# Substitutions in a nanobody designed against a BPL/LPL catalytic domain

Target, a gammaproteobacterial BPL/LPL catalytic domain-containing protein: MSALRGDSHAETGLFVAQLQCAHAEQAWIKEQLAAGIEVPQLALVEYLRPALIYGRRGGDEEAARRRAGELGYGLSRRSSGGGAVLTGSWLLGVELLLPHTHALAQLSPVESFRWFGRCWQHVLREQGYASRLADAASIATHNAAAQAAALDWICFAGLGHGELLDTEGRKLLGLAQYRGRAGVLLSAGLLLAATPWEDLEWIHLGQRTLCSTMQQQASAGLAGLQRDLLCQHLVQTLQTDLASAS

Starting nanobody: EVQLVESGGGVVQPGRSLRLSCAASGFTISDYYMHWVRQAPGKGLEWIGNIDFSGRIFYNPSLKSLVTISRDDSTNTLYLQMNSLRAEDTAIYYCARSDGFYLGGGFGPHGFDYWGKGTLVTVSS

Predicted structure:
């Protein structure tokens, strides 16, 4: 498991791990939430093997597992709620755990989403990419469209606080959080490229229909975006912001 | 069996106040994160706020000045006080239980483990 690649940023008040699949990501989350951390923990996830990850109540049928296997996808369920996420090379995953003693762990859930979204917006802007924080009107319009198309079971079909839209108004960054006695876990997925929505539909529904609504709801990524540079800038930004707030 | 029953909805004039109740049974309300969520006609779910195990309260910043959440542990009841109601506050209001999970990408049916049936608030003149 690549989660043990070291803690190169311990001196800066942020431990950083690099993970290579959704299984490692979920194991890392469980381990950190149990550990009683004192210093913020960050995981950067490169999904080298594609997988469909259901929330707690999502698809558990043998048929979905068979169809996922046919296409070379892993299939699993996370313990948390929320919609389904199709992970793969089109997605950068990030997990940030703030210990309950950190000042930023005292923000409300919505304030935490907005803070984290602004961090991401800043990092993108420093690399020359425009994005827009979701406002109430965009959230309402976006979610109504997803509900009308019966796509609200897909994480990237909906829009919420702190999430980013690309210049065409499509969801670029998805956020979730968990709050427990260990602290506040902020989870992010940034779309690097087009998601194969046809595969998600096939796995979940056993249908191969064009889903033009997902193509309108979710970004196809940002041309020229380099994952490693983005991750480097994100770590640097978080190191500064977490130190300033502590 | 976990149950959440909202009450206190109805038709109210703009500018007035309203207090909603959520009676919980089958669990101790102070052992969980308890939430208020609303859904306006034709809109998605909007998180209003919550109260945690230690009694700390967090609000949606856009609603913070308009609402107050409280909990009465002796009656196992959650409350939402709403003031200066506006037409845009017309919605079905739900009480919900979670273990601390929150969604930024919108509330789907999987964000909370138990929901009430909701109580309708209509703000109209």
């Amino acid at each position: 498991m690549s989660a043990l690649r070291g803690d190169s940023h311990a001196e800066t008040g942020l431990f950083v791990a690099q993970l290579q699949c959704a299984h490692a990501e979920q194991a890392w989350i469980k381990e950190q939430l149990a550990a009683g951390i004192e210093v913020p923990q960050l995981a950067l996830v490169e999904y080298l093997r594609p997988a469909l990850i259901y929330g707690r109540r999502g698809g558990d049928e043998e048929a979905a597992r068979r169809r996922a296997g046919e296409l070379g996808y892993g299939l699993s369920r996370r313990s948390s709620g929320g919609g389904a996420v199709l992970t793969g090379s089109w997605l950068l995953g990030v997990e940030l755990l703030l210990p309950h003693t950190h000042a930023l762990a005292q923000l409300s859930p919505v304030e935490s989403f907005r803070w984290f979204g602004r961090c991401w917006q800043h990092v993108l802007r420093e690399q020359g990419y425009a994005s827009r924080l979701a406002d109430a009107a965009s959230i309402a319009t976006h979610n109504a469209a997803a509900q009308a198309a019966a796509l609200d079971w897909i994480c990237f079909a909906g829009l919420g606080h702190g999430e980013l839209l690309d210049t065409e108004g499509r969801k670029l960054l998805g956020l979730a959080q968990y709050r427990g006695r260990a602290g506040v876990l902020l989870s992010a997925g940034l779309l690097l490229a087009a998601t194969p929505w046809e595969d998600l539909e096939w796995i979940h529904l056993g249908q191969r229909t064009l889903c033009s609504t997902m193509q309108q709801q979710a970004s196809a990524g940002l041309a020229g975006l380099q994952r490693d540079l983005l991750c480097q800038h994100l770590v640097q930004t978080l190191q500064t912001d977490l130190a300033s707030a502590s | 069996e976990v149950q959440l029953v909202e009450s206190g909805g109805g038709v109210v004039q703009p500018g007035r106040s309203l207090r909603l109740s959520c009676a919980a049974s089958g669990f101790t309300i102070s052992d969980y994160y308890m939430h208020w969520v609303r859904q306006a006609p034709g809109k998605g779910l909007e998180w209003i706020g919550n109260i945690d195990f230690s009694g700390r309260i967090f609000y949606n910043p856009s609603l913070k000045s308009l609402v107050t959440i409280s909990r009465d542990d002796s009656t196992n009841t959650l409350y939402l006080q709403m003031n200066s109601l506006r037409a845009e506050d017309t919605a079905i209001y739900y009480c919900a239980r979670s273990d601390g999970f929150y969604l930024g990408g919108g509330f789907g049916p999987h964000g909370f483990d138990y929901w009430g049936k909701g109580t309708l608030v209509t703000v109209s003149s």

At the starting site, the binder's CDR3 loop formed backbone hydrogen bonds with target strand residues Leu175, Gln177 and Arg179 and reached the loops around Ser80 and Gly160. CDR2 and the framework lay against target Pro109, while binder Tyr33 and Phe53 met target Arg179 and Arg181, respectively. Numbering is sequential along each chain and follows no antibody scheme. All structures were computed, and each binding change describes how a structure prediction model scored the interface, not a measurement.

Trial 1. Phe53Glu, Phe101His and Phe112Gln together lowered computed binding. In the baseline, binder Phe53 rested against target Arg181, and Phe101 against target Ser80, Gly81, Ala176 and Tyr178. The variant could not be placed reliably. Trading hydrophobic rings for polar groups probably cost packing, although no single substitution could be blamed.

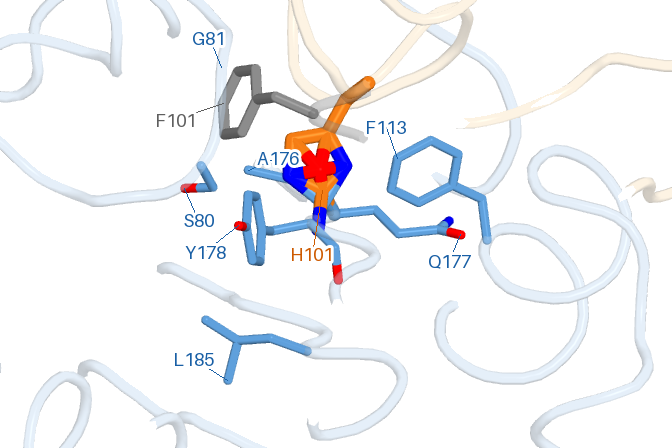
Phe101His near target Ser80, Gly81, Ala176 and Tyr178, with the old side chain gray, the new one orange and target residues blue. Here and below, any dashes link polar atoms that lie close in one sampled model; the text follows the consensus of the predictions, so the two can differ.

Trial 2. With Leu103Val, the modelled interface improved greatly, and the variant became the baseline. Leucine had contacted target Gly82. In a shifted pose, valine sat against target Pro109, Phe113 and Gln177 and hydrogen-bonded to the Gln177 backbone. Binder Phe101 took over the backbone bond to target Arg179 from binder Gly100, and Tyr102 now lay by target Ser80. Compact, β-branched valine favors an extended backbone, which may have suited this new alignment along the target strand.

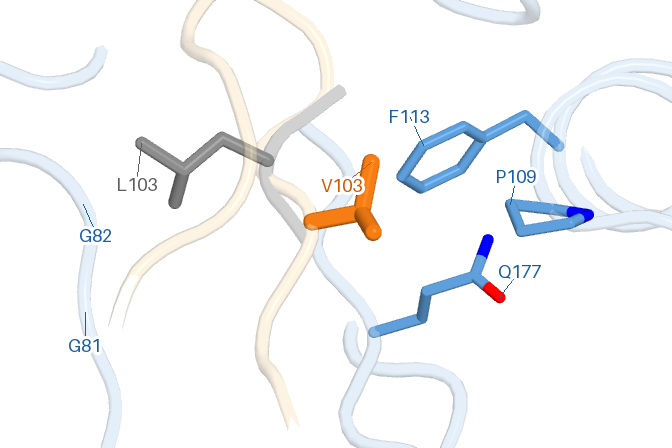
Leu103Val with target Gly82, Pro109, Phe113 and Gln177.

Trial 3. Gly106Met was far inferior by the score. The glycine had only grazed target Leu159 and Gly160, and methionine left no dependable binding mode. A long hydrophobic side chain may have been hard to accommodate beside this loop.

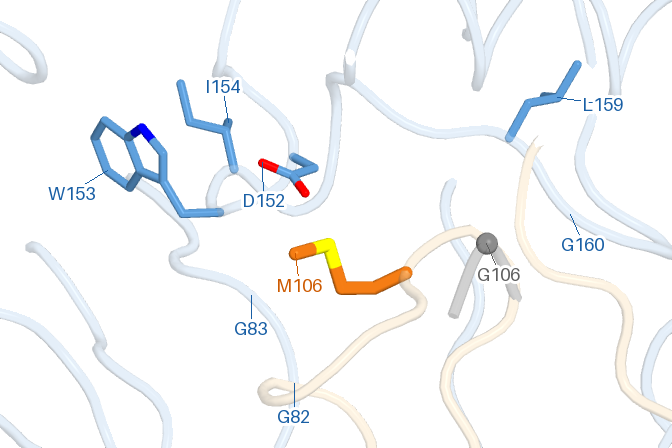
Gly106Met with target Trp153, Ile154, Leu159 and Gly160.

Trial 4. Combining Arg56Ile, Phe101Val and Gly111Tyr sent computed binding sharply down. Binder Arg56 had hydrogen-bonded to target Gln106, Phe101 had covered target Pro109 and Arg179, and Gly111 had brushed the target's own Arg56. The new pose was uncertain, and a lost hydrogen bond, reduced packing or added bulk could each have contributed.

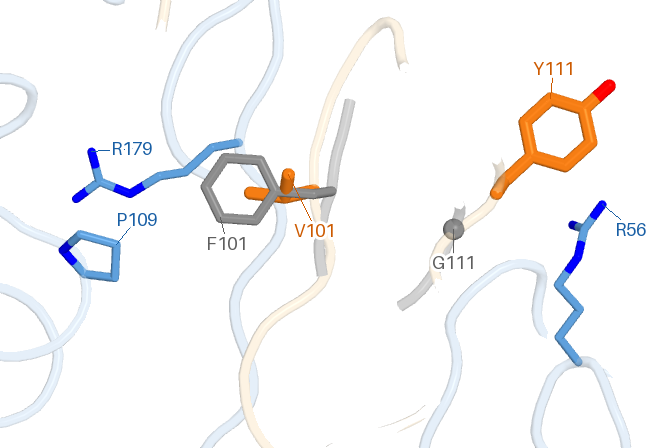
Phe101Val and Gly111Tyr with target Arg56, Pro109 and Arg179.

Trial 5. Phe101Tyr underperformed badly in silico. It added only a hydroxyl to the ring that lay against target Pro109 and Arg179, yet no convincing complex emerged. The site may have lacked room or a hydrogen-bond partner for that group.

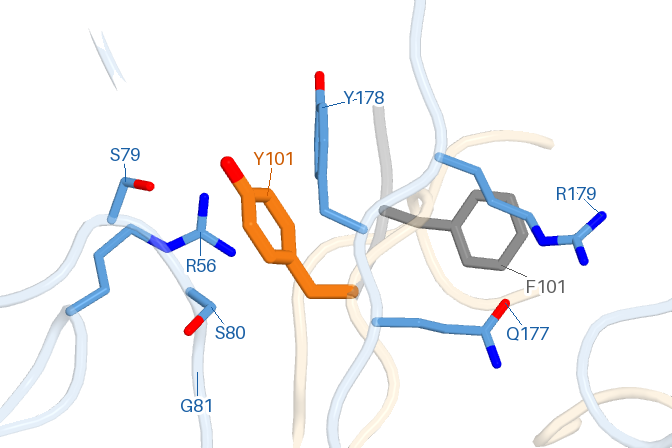
Phe101Tyr with target Ser80, Gln177, Tyr178 and Arg179.

Trial 6. The modelled interface deteriorated markedly with Gly104Ala. Glycine had lightly touched target Phe113, Leu175 and Ala176, whereas alanine pressed against Phe113, Gly160, Glu163 and Leu175. However, the pose shifted, breaking the hydrogen bonds from binder Phe101 to target Arg179 and from binder Asp31 to target Arg181. In this version of the loop, the methyl group apparently pushed CDR3 back toward its starting alignment, and even a new salt bridge to target Arg56 did not compensate.

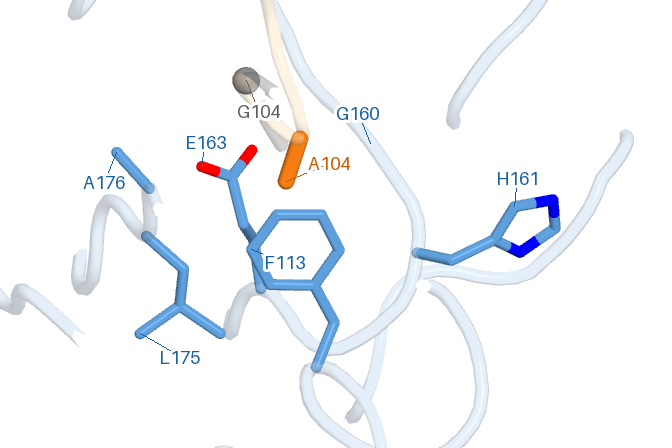
Gly104Ala with target Phe113, Gly160, Glu163 and Leu175.

Trial 7. Phe53Asp, Tyr102His and Phe107Pro were together far inferior by the score. Binder Phe53 had lain against target Gly180 and Arg181, and Tyr102 against target Arg56, Ser79 to Gly81 and Tyr178, while Phe107 had scarcely reached target Asp152. Without a reliable pose, lost packing could not be distinguished from a backbone restriction imposed by proline.

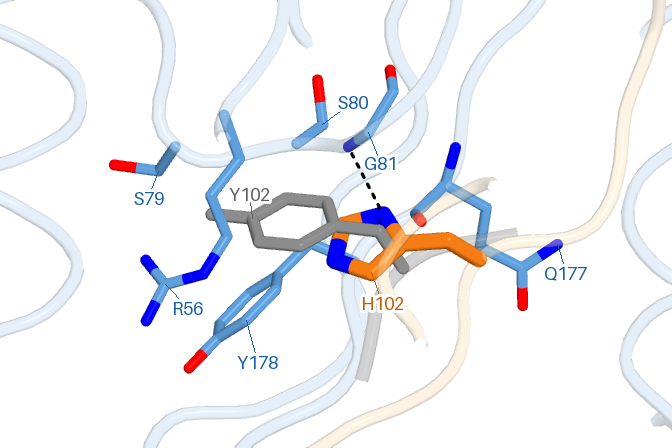
Tyr102His with target Arg56, Ser79, Ser80 and Tyr178.

Trial 8. Computed binding fell steeply with Gly104Asn, Phe107Met and Gly111Ser. All three original residues had made only marginal contacts. Asn104 now leaned on target Phe113, the other two held no stable contact, and binder Gly105 lost its backbone bond to target Leu175. That loss suggested a distorted loop, though the responsible substitution was not isolated.

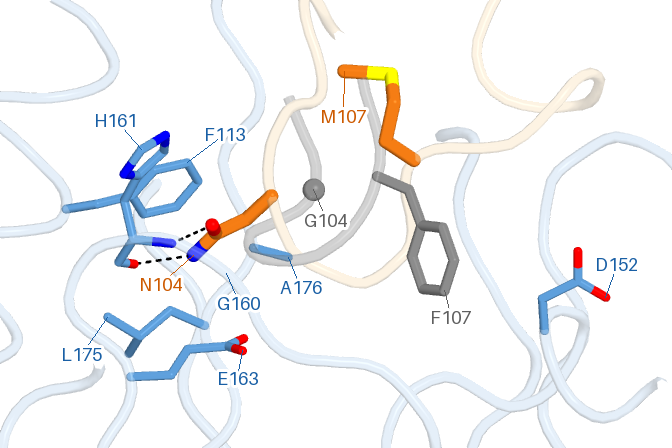
Gly104Asn and Phe107Met with target Phe113, Asp152 and Leu175.

Trial 9. A variant carrying Phe58Thr, Tyr102Gly and Gly106Leu strongly underperformed in silico, and its placement was unresolved. It removed the rings that had met target Ser108 and Pro109 (binder Phe58) and target Ser80 and Tyr178 (binder Tyr102), while adding bulk near target Leu159. Any of these might have been costly.

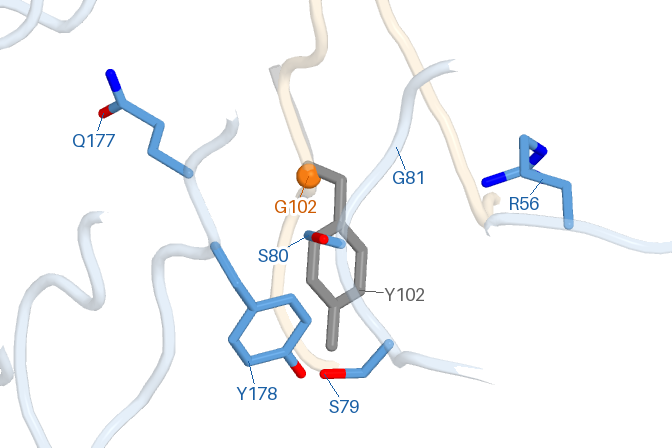
Tyr102Gly with target Ser79, Ser80, Gly81 and Tyr178.

Trial 10. Phe58Leu alone made the modelled interface deteriorate severely. The ring had rested on target Ser108 and Pro109, and leucine yielded no trustworthy pose. Hydrophobicity alone therefore seemed insufficient, perhaps because this surface favors a broad, flat side chain.

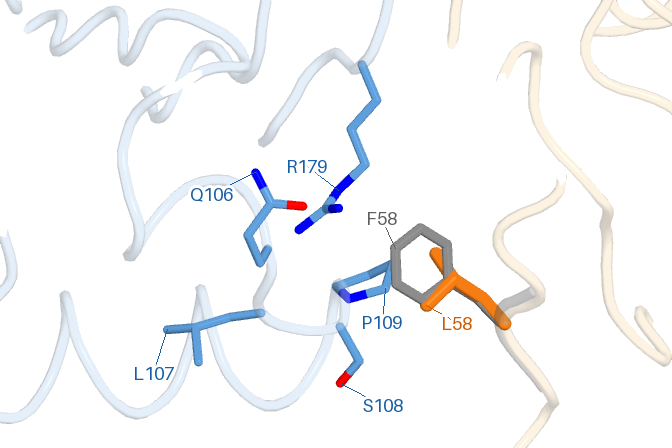
Phe58Leu laid onto the earlier design's pose, with target Gln106, Leu107, Ser108 and Pro109.

Trial 11. Val103Ser brought a large drop in computed binding. Valine had fitted against target Pro109, Phe113 and Gln177, whereas the serine variant had no well-defined position. Serine can make the same backbone bond, so the likely loss was valine's nonpolar surface or its preference for a strand conformation.

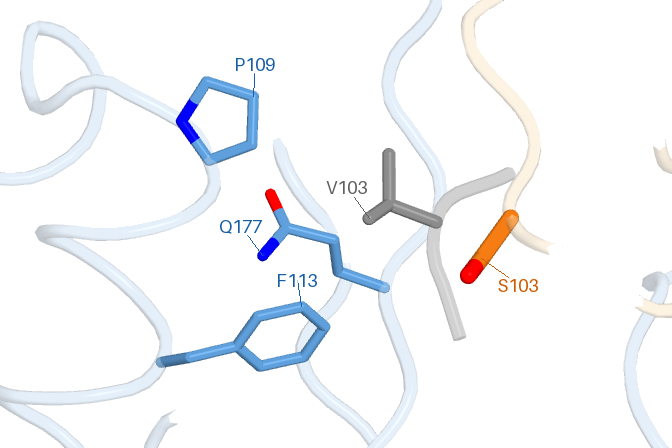
Val103Ser laid onto the earlier design's pose, with target Pro109, Phe113 and Gln177.

Trial 12. Gly105Pro was far superior by the score and was carried forward. Glycine had offered a backbone bond to target Leu175. Proline instead bonded to the backbone of target His161 and nestled among Phe113, Gly160, Glu163 and Leu175. Binder Tyr102 also gained a hydrogen bond to target Ser79. The proline ring probably filled a hollow while stiffening a glycine-rich loop.

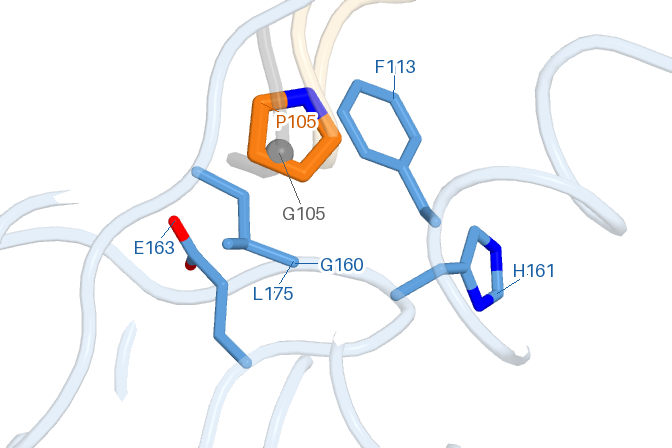
Gly105Pro with target Phe113, Gly160, His161, Glu163 and Leu175.

Trial 13. With Gly104Ser, Gly106Asn and Phe107Gly, computed binding went up, giving a new baseline. Position 104 still only grazed target Phe113, Asn106 added light contacts with target Ile139 and Asn143, and position 107 gave up its packing against target Gly82. Binder Arg56 also lost hydrogen bonds to target Gln106 and the His100 backbone. These contacts did not explain the gain, and no one substitution could be credited.

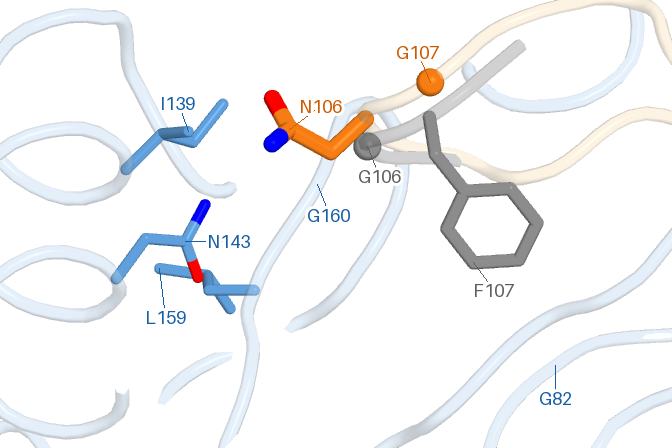
Gly106Asn and Phe107Gly with target Gly82, Ile139, Asn143 and Leu159.

Trial 14. Tyr102Phe left the modelled interface essentially unchanged. The hydrogen bonds to target Ser79 disappeared, but the ring stayed against Ser79, Ser80 and Tyr178. The hydroxyl thus appeared to add little.

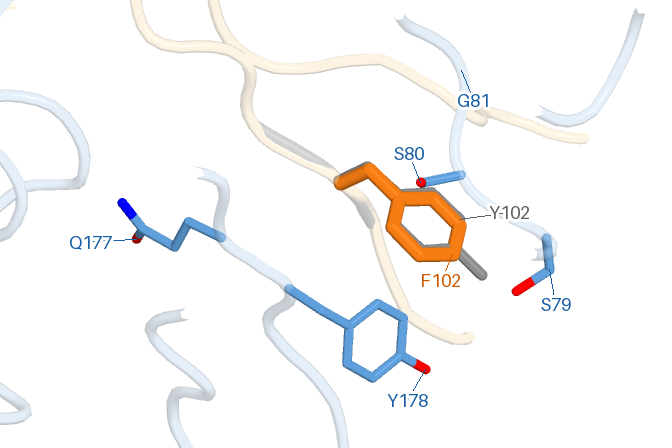
Tyr102Phe with target Ser79, Ser80 and Tyr178.

Trial 15. Ser104Ala roughly matched the baseline in silico, and serine was retained. Both residues made only glancing contact with target Phe113. The contrast with trial 6 suggested that tolerance of alanine depended on the surrounding loop, which now carried Pro105, Asn106 and Gly107.

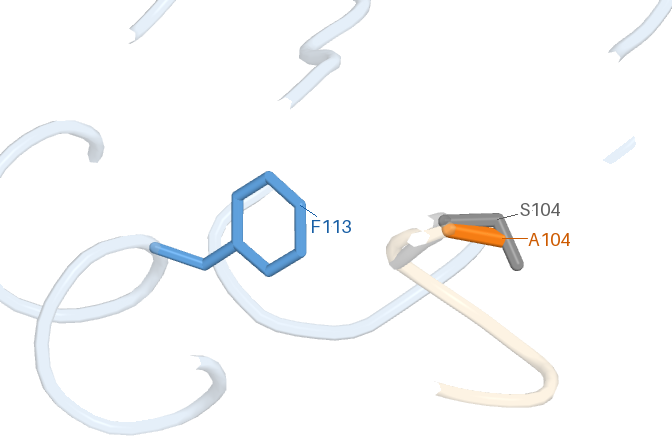
Ser104Ala with target Phe113.

Trial 16. On Pro105Gly, computed binding went down sharply. Glycine kept the backbone bond to target His161 but lost the packing against Phe113, Gly160, Glu163 and Leu175. This pointed to the ring's contacts or rigidity as the source of proline's advantage.

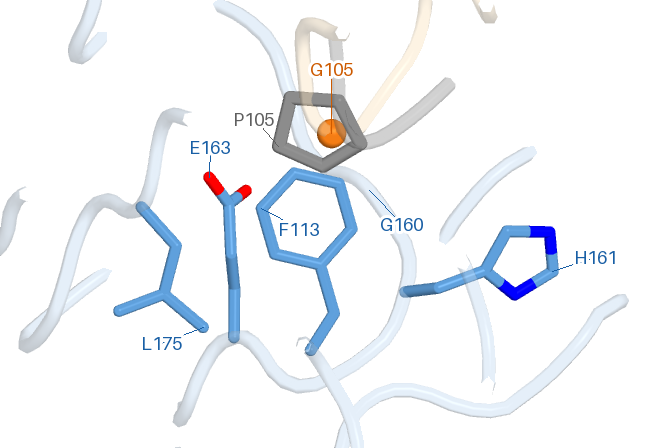
Pro105Gly with target Phe113, Gly160, His161, Glu163 and Leu175.

Trial 17. Tyr102Ile was comparable to the baseline by the score and was not adopted. Isoleucine kept contact with target Ser80 but lost the bonds to Ser79 and the packing against Ser79 and Tyr178. In this background, an aromatic ring seemed dispensable here.

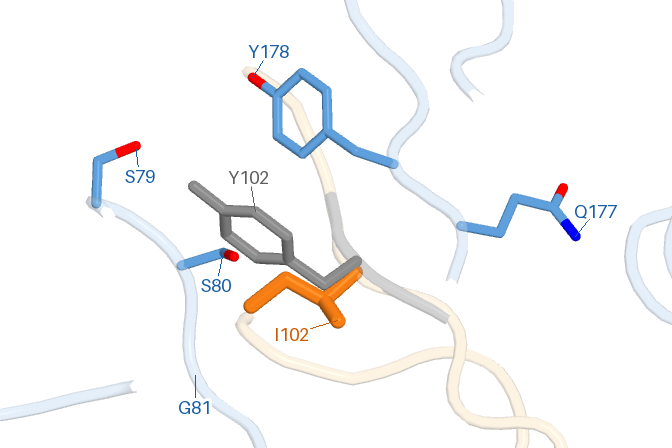
Tyr102Ile with target Ser79, Ser80 and Tyr178.

The best design was that of trial 13. It carried Leu103Val, Gly104Ser, Gly105Pro, Gly106Asn and Phe107Gly, had a confidently predicted interface and far outperformed the start in silico.

Final sequence: EVQLVESGGGVVQPGRSLRLSCAASGFTISDYYMHWVRQAPGKGLEWIGNIDFSGRIFYNPSLKSLVTISRDDSTNTLYLQMNSLRAEDTAIYYCARSDGFYVSPNGGPHGFDYWGKGTLVTVSS

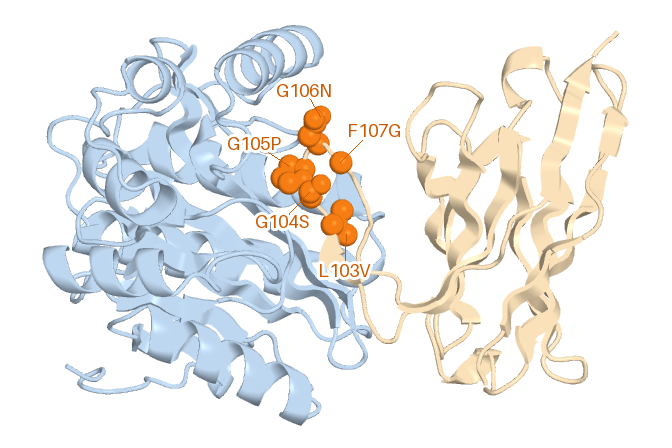
The final complex, with the target pale blue, the binder pale orange and side chains that differ from the start as orange spheres.

Overall, the predictions favored a CDR3 that paired its backbone with target Gln177 and Arg179 and set compact nonpolar side chains against target Phe113. Binder Val103 and Pro105 supplied that packing, while phenylalanine was preferred at binder position 101, against target Arg179, and at 58, beside target Gln106 and Leu107. Binder position 102 accepted tyrosine, phenylalanine or isoleucine, and 104 accepted serine or alanine in the final loop, although alanine was costly in the earlier glycine-rich one. The predictions argued against leucine or serine at 103, glycine at 105, tyrosine at 101, leucine at 58 and methionine at 106.